# Shaping a nanobody against an Agromyces RidA protein

The target is a RidA family protein from Agromyces tardus.

Target sequence: MGGQVPSPVGFPGDATVRRIADVTITIDTASVDEGGRFVHADDAVAQLCLALVRLEAELTARGLGLSDVVRMRVLAVDPNEAAELADLALERFQPIGAAPEIRCLHVGRMTSPGMLVALSADVTDTTLDREPDESDHEPKD

Starting nanobody (VHH): QVQLQESGGGLVQAGGSLRLSCAASGNPRSTYVLGWYRQAPGKEREFVAAISEKRSTYYADSVKGRFTISRDNAKNTVYLQMNSLKPEDTAVYYCASLVSNYWGQGTQVTVSS

Folding the sequences together gives this model.
């Protein structure tokens, strides 16, 4: 089934089933500022943390949250750090009780010198017909 | 796992300066990247600045050039030097572990015009 039906959610026939399968988006983040400048050279944990902050910001902008992440790939250049980076990434989800599938992938090179890690997250975009589950884990005021 | 205690907030006039401190404790993994968020009443949290154990820093555009984050690794303490303060900097400032996604209790900063 290669094509998409250009119909809103709930269209009779095959649209509802295809919509669930087709509502997965991928968000890629890295340790870059808003102007695209790479930061935290040679500091893999700092790069991971900024990539996660940026992922959460992008999710929030779309009315989604970390609970909507179904799987994430931690792309790392140093195989000796890969498992720890994946464990660190998972810690971001612990406070909300989420457990996305996290895999670490070894890559030979990134786009910038000193870039050691990047993220690629598959997200279920359900904003078409429901409220986001939880977009942030902040103290309530 | 991680304990974060902020201090140094207060009332200051526009154009003034304040220095916030955050004493952190916990396993080394949880304190590797520390930073600051802020939240004005009725508004969503805003990232301010972060610093790693290697002293690599990142700032939100809204504070770049006015705020400086630093840390003393021996004391496991992070500082936010806030200069040229504006009324829009008024908020509760939270120290955060960016690895473990925990926040402290917060310290109030109020900038009067």
């Amino acid at each position: 089934m290669g094509g998409q039906v250009p119909s809103p959610v709930g269209f009779p026939g095959d649209a509802t089933v295809r919509r669930i399968a087709d509502v997965t988006i991928t968000i890629d983040t890295a340790s870059v500022d808003e102007g695209g400048r790479f930061v935290h050279a040679d500091d893999a944990v700092a790069q991971l943390c900024l990539a996660l902050v940026r992922l959460e910001a992008e999710l929030t902008a779309r009315g989604l949250g970390l609970s909507d992440v179904v799987r994430m790939r931690v792309l790392a250049v140093d195989p000796n750090e890969a498992a720890e980076l994946a464990d660190l990434a998972l810690e971001r989800f612990q406070p909300i009780g989420a457990a996305p599938e996290i895999r670490c992938l070894h890559v030979g090179r990134m786009t910038s010198p000193g870039m050691l890690v990047a993220l690629s997250a598959d997200v279920t975009d359900t904003t078409l017909d429901r409220e986001p589950d939880e977009s942030d884990h902040e103290p309530k005021d | 796992q991680v304990q974060l205690q902020e201090s140094g907030g207060g009332l200051v006039q526009a154009g003034g300066s304040l220095r916030l401190s955050c004493a952190a404790s916990g396993n080394p993994r949880s304190t590797y990247v520390l930073g600051w968020y802020r939240q004005a009443p009725g508004k969503e949290r805003e990232f301010v600045a972060a610093i790693s154990e290697k002293r690599s820093t990142y700032y939100a555009d809204s504070v770049k050039g006015r705020f400086t984050i630093s840390r003393d690794n021996a004391k496991n303490t992070v500082y936010l030097q806030m200069n040229s303060l504006k009324p829009e900097d008024t908020a509760v400032y939270y120290c955060a572990s960016l690895v473990s996604n925990y926040w402290g209790q917060g310290t109030q900063v109020t900038v009067s015009s």

The target's site has a hydrophobic helical center, formed by Val45, Ala46, Cys49, Leu50, Val53 and Leu88. Around it lie helical Glu91, Arg92 and Pro95, and polar loop residues including Asp33, Glu34, Arg37, His40 and Asp43.

Every structure and outcome here is a computed prediction, untested by experiment. Numbering is sequential along each chain and follows no antibody scheme. All swaps are in the binder, and each round is compared with the working design, the best so far.

## Round 1: Y32L, L98R, V99I

In CDR1, Tyr32 hydrogen-bonds to target Asp43 and rests against Val45. In CDR3, Leu98 touches target Cys49 and makes a backbone hydrogen bond with Arg92, while Val99 only grazes the site. Together the swaps are expected to help, and all three enter the working design.

Leu32 trades the Asp43 bond for contact with target Leu88, keeping Val45. Arg98 retains the old contacts and reaches target Val53, and Ile99 settles against target Glu91. Wider coverage of the hydrophobic center may explain the gain, though no single swap can be credited.

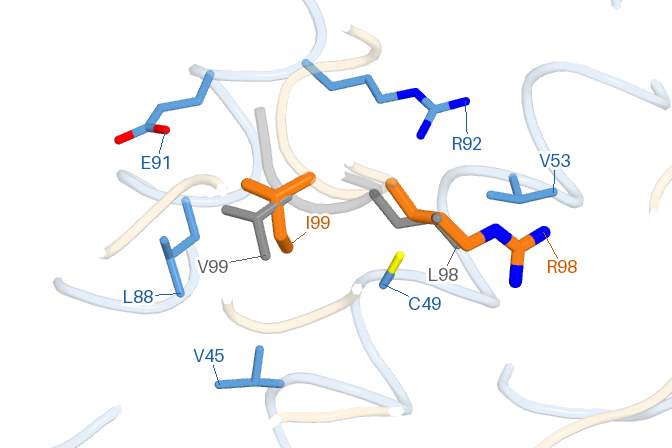
V99I and L98R near target Cys49, Val53, Glu91 and Arg92, with old side chains gray, new ones orange and target residues blue. Here and below, any dashes link polar atoms that lie close in one sampled model; the discussion ignores those that don't recur across predictions.

## Round 2: S100A

Ser100 in CDR3 brushes target Glu91 and Pro95. The swap is computed to be neutral and is not kept. Ala100 only skims Pro95, suggesting that the hydroxyl adds little in this design.

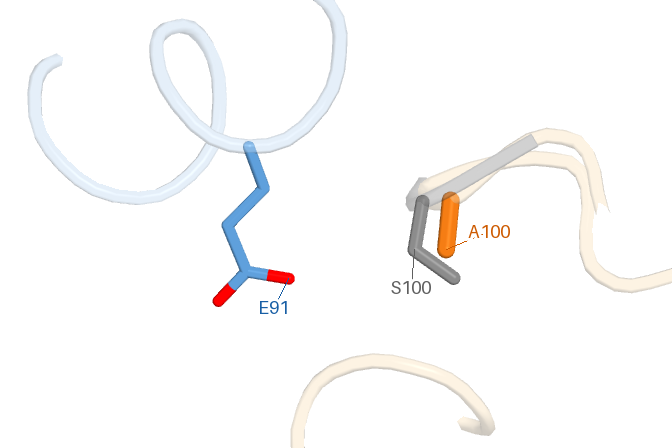
S100A beside target Glu91.

## Round 3: R29Y, R98W, I99W

Arg29 in CDR1 forms a salt bridge with target Glu91 and leans on Leu88. Arg98 contacts target Cys49, Val53 and Arg92, and Ile99 meets target Glu91. This aromatic trio is expected to hurt badly. No reliable binding arrangement emerges, perhaps because of the lost salt bridge, the added bulk or both.

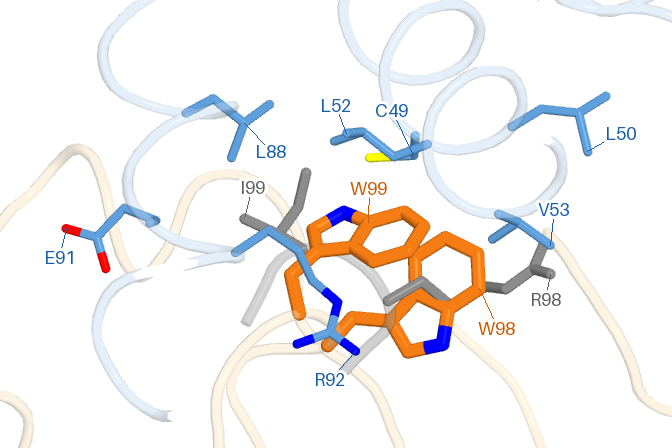
I99W and R98W among target Cys49, Val53, Leu88, Glu91 and Arg92.

## Round 4: L32Y, Y58H, R98I

Leu32 sits on target Val45 and Leu88, Tyr58 in CDR2 on target Asp33 and Leu50, and Arg98 on target Cys49 and Val53. The combination is computed to be unfavorable.

Tyr32 regains its bond to target Asp43 but leaves Leu88, His58 touches target His40 and Leu50, and Ile98 misses target Val53. Reduced hydrophobic coverage is a plausible cause, although the swaps cannot be separated.

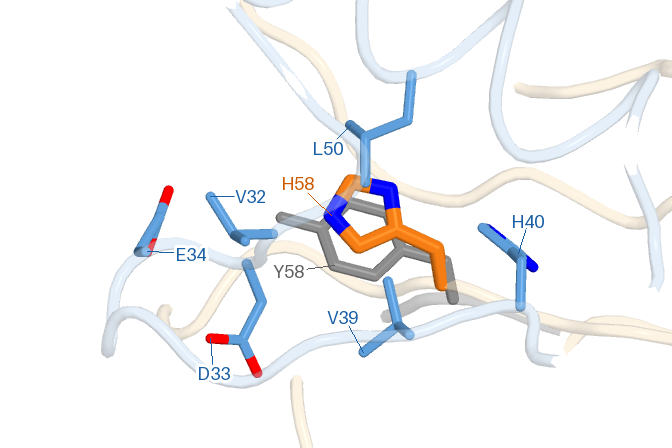
Y58H with target Asp33, His40 and Leu50.

## Round 5: R29I

Arg29, the partner of target Glu91 and Leu88, now changes alone. Isoleucine is expected to hurt greatly, and the nanobody can no longer be placed with confidence. A hydrophobic side chain might suit Leu88, but it cannot replace the salt bridge to Glu91, which is probably the key loss.

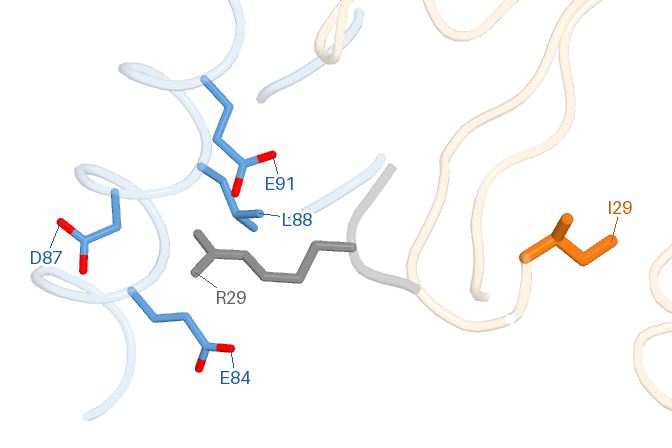
R29I laid onto the earlier design's pose, near target Asp87, Leu88 and Glu91.

## Round 6: R98K

Arg98 lies across target Cys49 and Val53, with a backbone hydrogen bond to Arg92. Lysine, also positive, is computed to be strongly unfavorable. It makes only glancing contact with those residues. Charge alone therefore seems insufficient, and arginine's longer reach and flat guanidinium group may be what fit here.

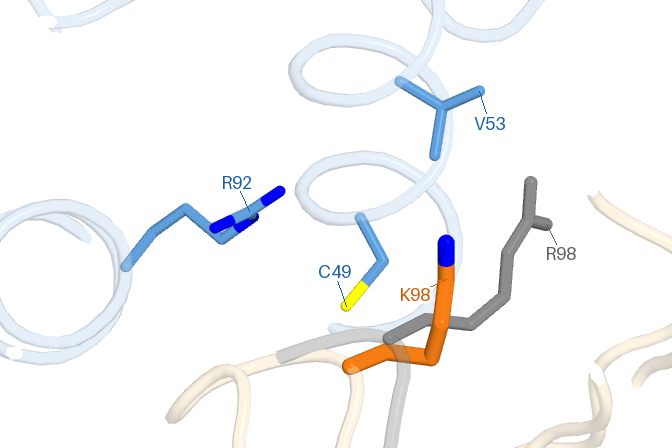
R98K facing target Cys49, Val53 and Arg92.

## Round 7: S52V

Ser52 in CDR2 hydrogen-bonds to target Asp43. Valine is expected to hurt severely, leaving no dependable model of the complex. It lacks the hydroxyl and probably pushes a branched, nonpolar group against the carboxylate.

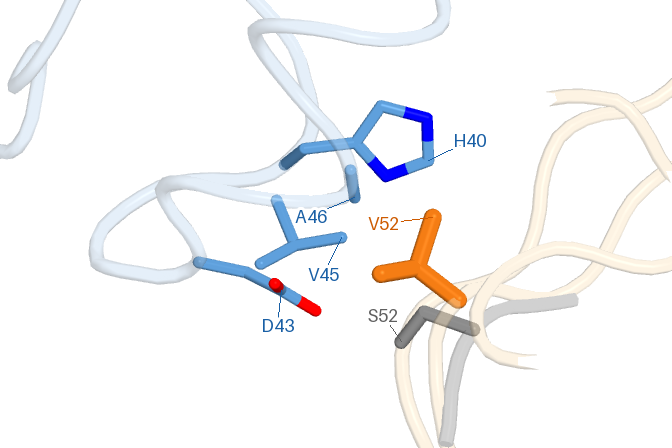
S52V superimposed on the earlier design's pose, near target His40, Asp43 and Ala46.

## Round 8: S52Y

The same serine, bonded to target Asp43, becomes tyrosine. The result is computed to be highly unfavorable, with the binding geometry uncertain. Tyrosine carries its hydroxyl much farther from the backbone, so the position likely needs smallness as well as polarity.

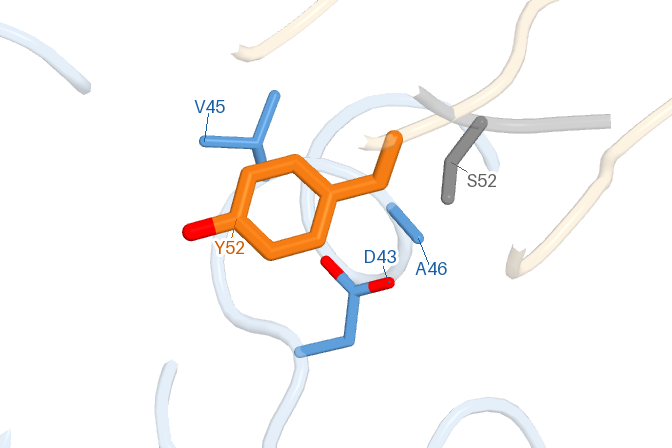
S52Y with target Asp43, Val45 and Ala46.

## Round 9: Y102L

Tyr102, at the end of CDR3, scarcely reaches target Pro95. Essentially no change is expected from leucine, and the working design keeps tyrosine. Leu102 has no lasting target contact, consistent with a peripheral position.

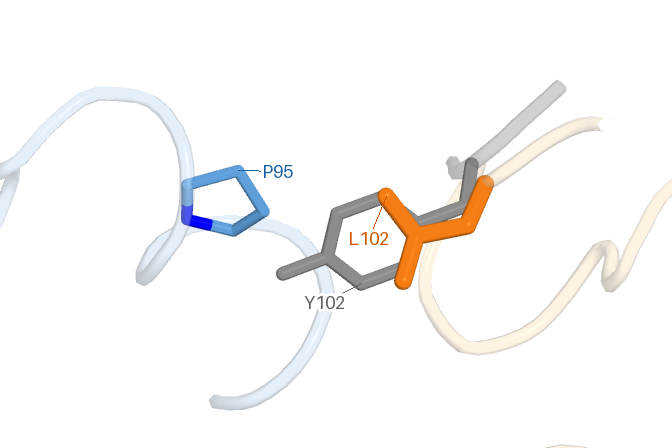
Y102L near target Pro95.

## Round 10: S56R

Ser56 in CDR2 hydrogen-bonds to target His40 and nestles against Asp43. Arginine here is expected to hurt a great deal. No trustworthy pose results. Despite the acidic residues nearby, a long side chain may be unable to fit where serine makes its short-range bond.

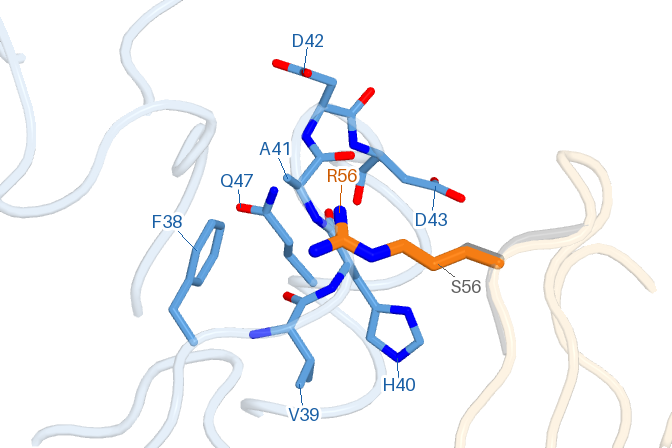
R56 from the S56R swap laid onto the earlier design's pose, beside target His40, Asp42 and Asp43.

## Round 11: S30V, V33I, S56A

In CDR1, Ser30 lightly touches target Glu91, and Val33 rests on target Val45 and Cys49. Ser56 bonds to target His40. The set is computed to be very unfavorable, and the nanobody's placement becomes unclear. Losing the Ser56 hydroxyl or crowding position 33 could be responsible, but neither is tested alone.

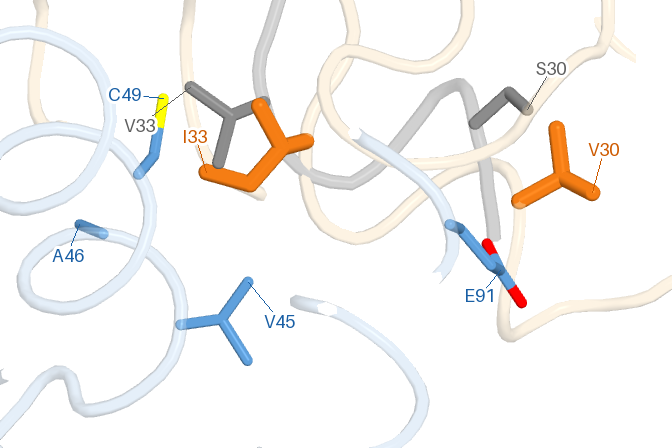
V33I and S30V with target Val45, Ala46, Cys49 and Glu91.

## Round 12: Y58Q

Tyr58 lies against target Asp33 and Leu50. Glutamine is computed to be favorable and joins the working design.

Gln58 keeps only the Leu50 contact. Meanwhile, framework Asp61 gains a salt bridge with target Arg37, plus packing and a backbone hydrogen bond with Glu34. Removing the ring may let the framework settle closer to this charged loop.

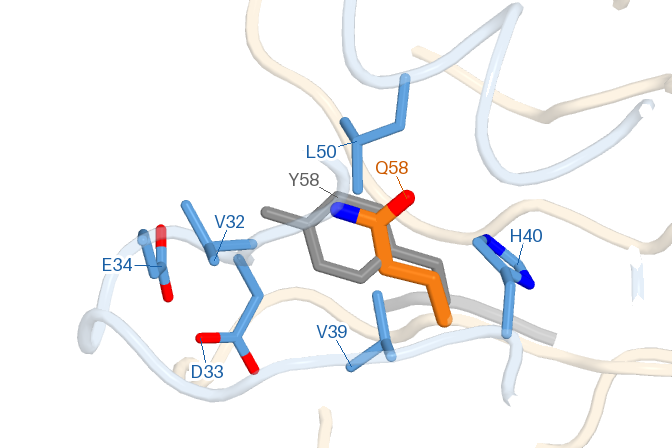
Y58Q near target Asp33, Glu34, His40 and Leu50.

## Round 13: S30F

Ser30 makes only faint contact with target Glu91. Phenylalanine is expected to help, and it is carried forward.

Phe30 presses against Glu91. Binder Ser100 now also touches that glutamate and hydrogen-bonds to its backbone, and Ser56 gains packing with target His40, while Asn101 loses target Arg92. The ring probably covers the glutamate's nonpolar stem, helping CDR1 and CDR3 enclose it.

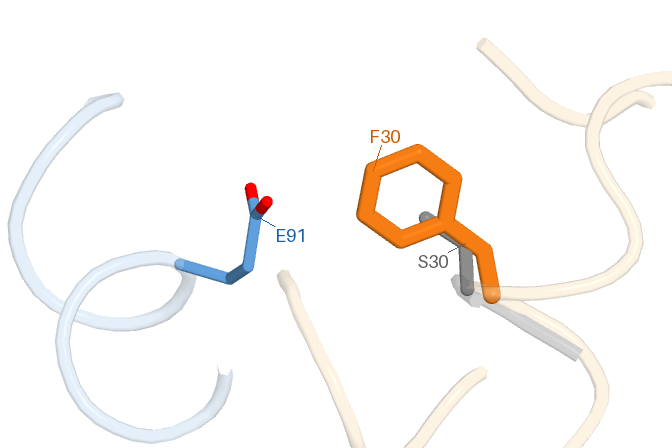
S30F beside target Glu91.

## Round 14: K54I

Lys54 in CDR2 rests against target Asp43. The swap is computed to be sharply unfavorable, and no convincing docked arrangement remains. A flexible, positive side chain presumably suits the acidic target pair Asp42 and Asp43 better than a branched hydrocarbon does.

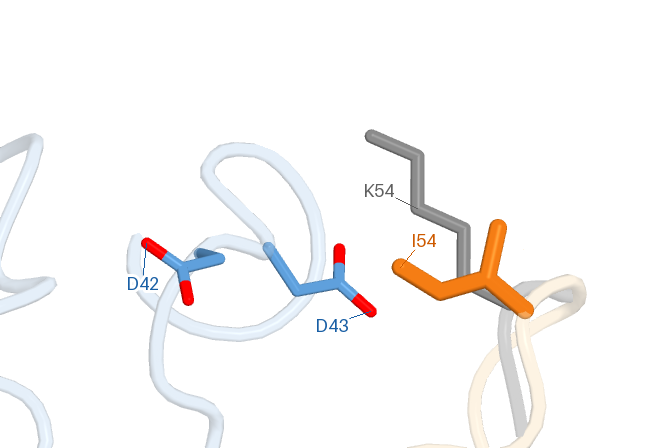
K54I overlaid on the earlier design's pose, next to target Asp42 and Asp43.

## Round 15: R98N

Arg98 spans target Cys49 and Val53 and has its backbone bond with Arg92. Asparagine is expected to hurt. It keeps Cys49 and the bond but falls short of Val53, again suggesting that reach matters. Elsewhere, binder Ser56 and Ser100 lose hydrogen bonds to target Asp43 and Glu91, respectively.

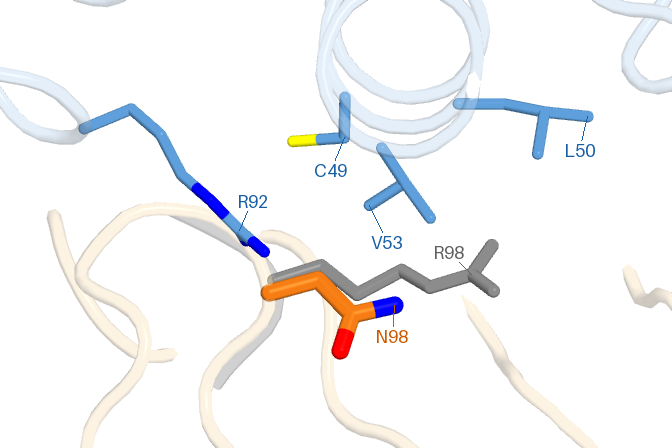
R98N with target Cys49, Val53 and Arg92.

## Round 16: R29I

In the current working design, Arg29 hydrogen-bonds to the backbone of target Asp87, besides touching Leu88 and pairing with Glu91. Isoleucine is again computed to be strongly unfavorable, with no reliable pose. The swaps adopted since round 5 apparently cannot make up for arginine's polar contacts.

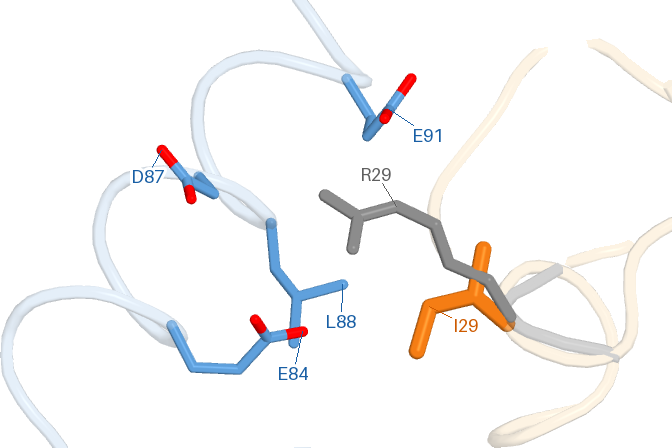
R29I placed on the earlier design's pose, with target Glu84, Asp87, Leu88 and Glu91.

## Round 17: V33M, S52F, R98L

Val33 fits against target Val45, Ala46 and Cys49, Ser52 bonds to target Asp43, and Arg98 engages target Cys49, Val53 and Arg92. These swaps are expected to hurt heavily.

Phe52 finds target His40, Ala46 and Cys49 but gives up the Asp43 bond. Met33 keeps only Val45, Leu98 keeps only Cys49, and binder Leu32 comes away from target Val45 and Leu88. The bulkier residues may shift the nanobody on the site, though the blame cannot be divided.

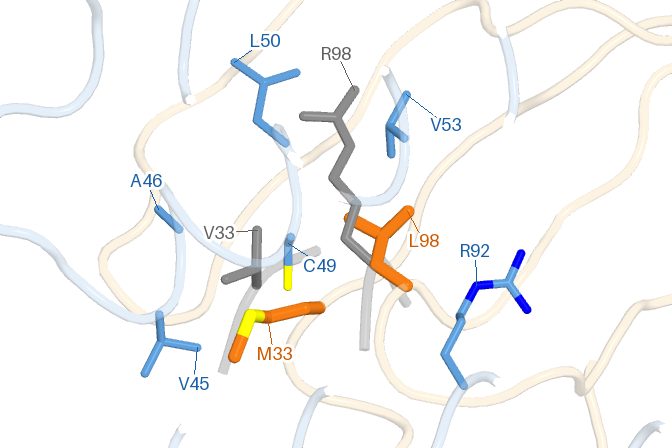
R98L and V33M near target Val45, Ala46, Cys49 and Val53.

## The final design

The best design is the one from round 13, carrying S30F, Y32L, Y58Q, L98R and V99I. Its interface is confidently modelled and computed to be far more favorable than the starting one.

Final sequence: QVQLQESGGGLVQAGGSLRLSCAASGNPRFTLVLGWYRQAPGKEREFVAAISEKRSTQYADSVKGRFTISRDNAKNTVYLQMNSLKPEDTAVYYCASRISNYWGQGTQVTVSS

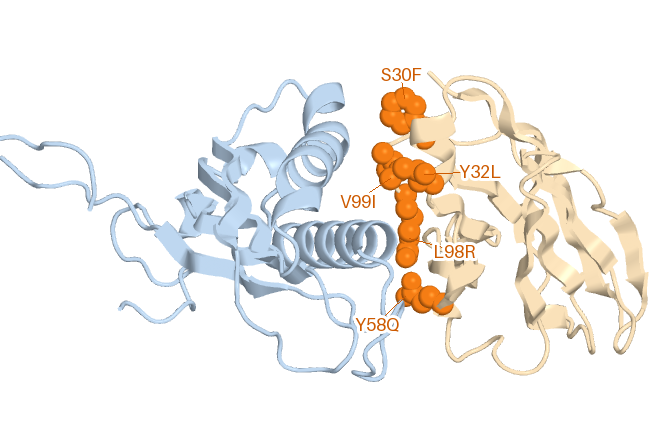
The whole final complex, with the target pale blue, the binder pale orange and side chains that differ from the start as orange spheres.

## What this target wants

Around target Glu91, the predictions favor a salt bridge from binder Arg29 and packing from Phe30 and Ile99. Over the hydrophobic center they favor aliphatic Leu32 and Val33, although the evidence for positions 32, 33 and 99 comes only from combined swaps. Position 98 does best with arginine, the only residue seen there to pack firmly against target Val53.

At target His40 and Asp43, the predictions favor small hydrogen-bonding residues, binder Ser52 and Ser56, with Lys54 alongside. They also prefer glutamine to tyrosine at binder position 58, which goes with framework Asp61 pairing with target Arg37.

The predictions argue against hydrophobic replacements for binder Arg29 or Lys54, larger residues at 52 or 56, and shorter ones at 98, even with the charge preserved.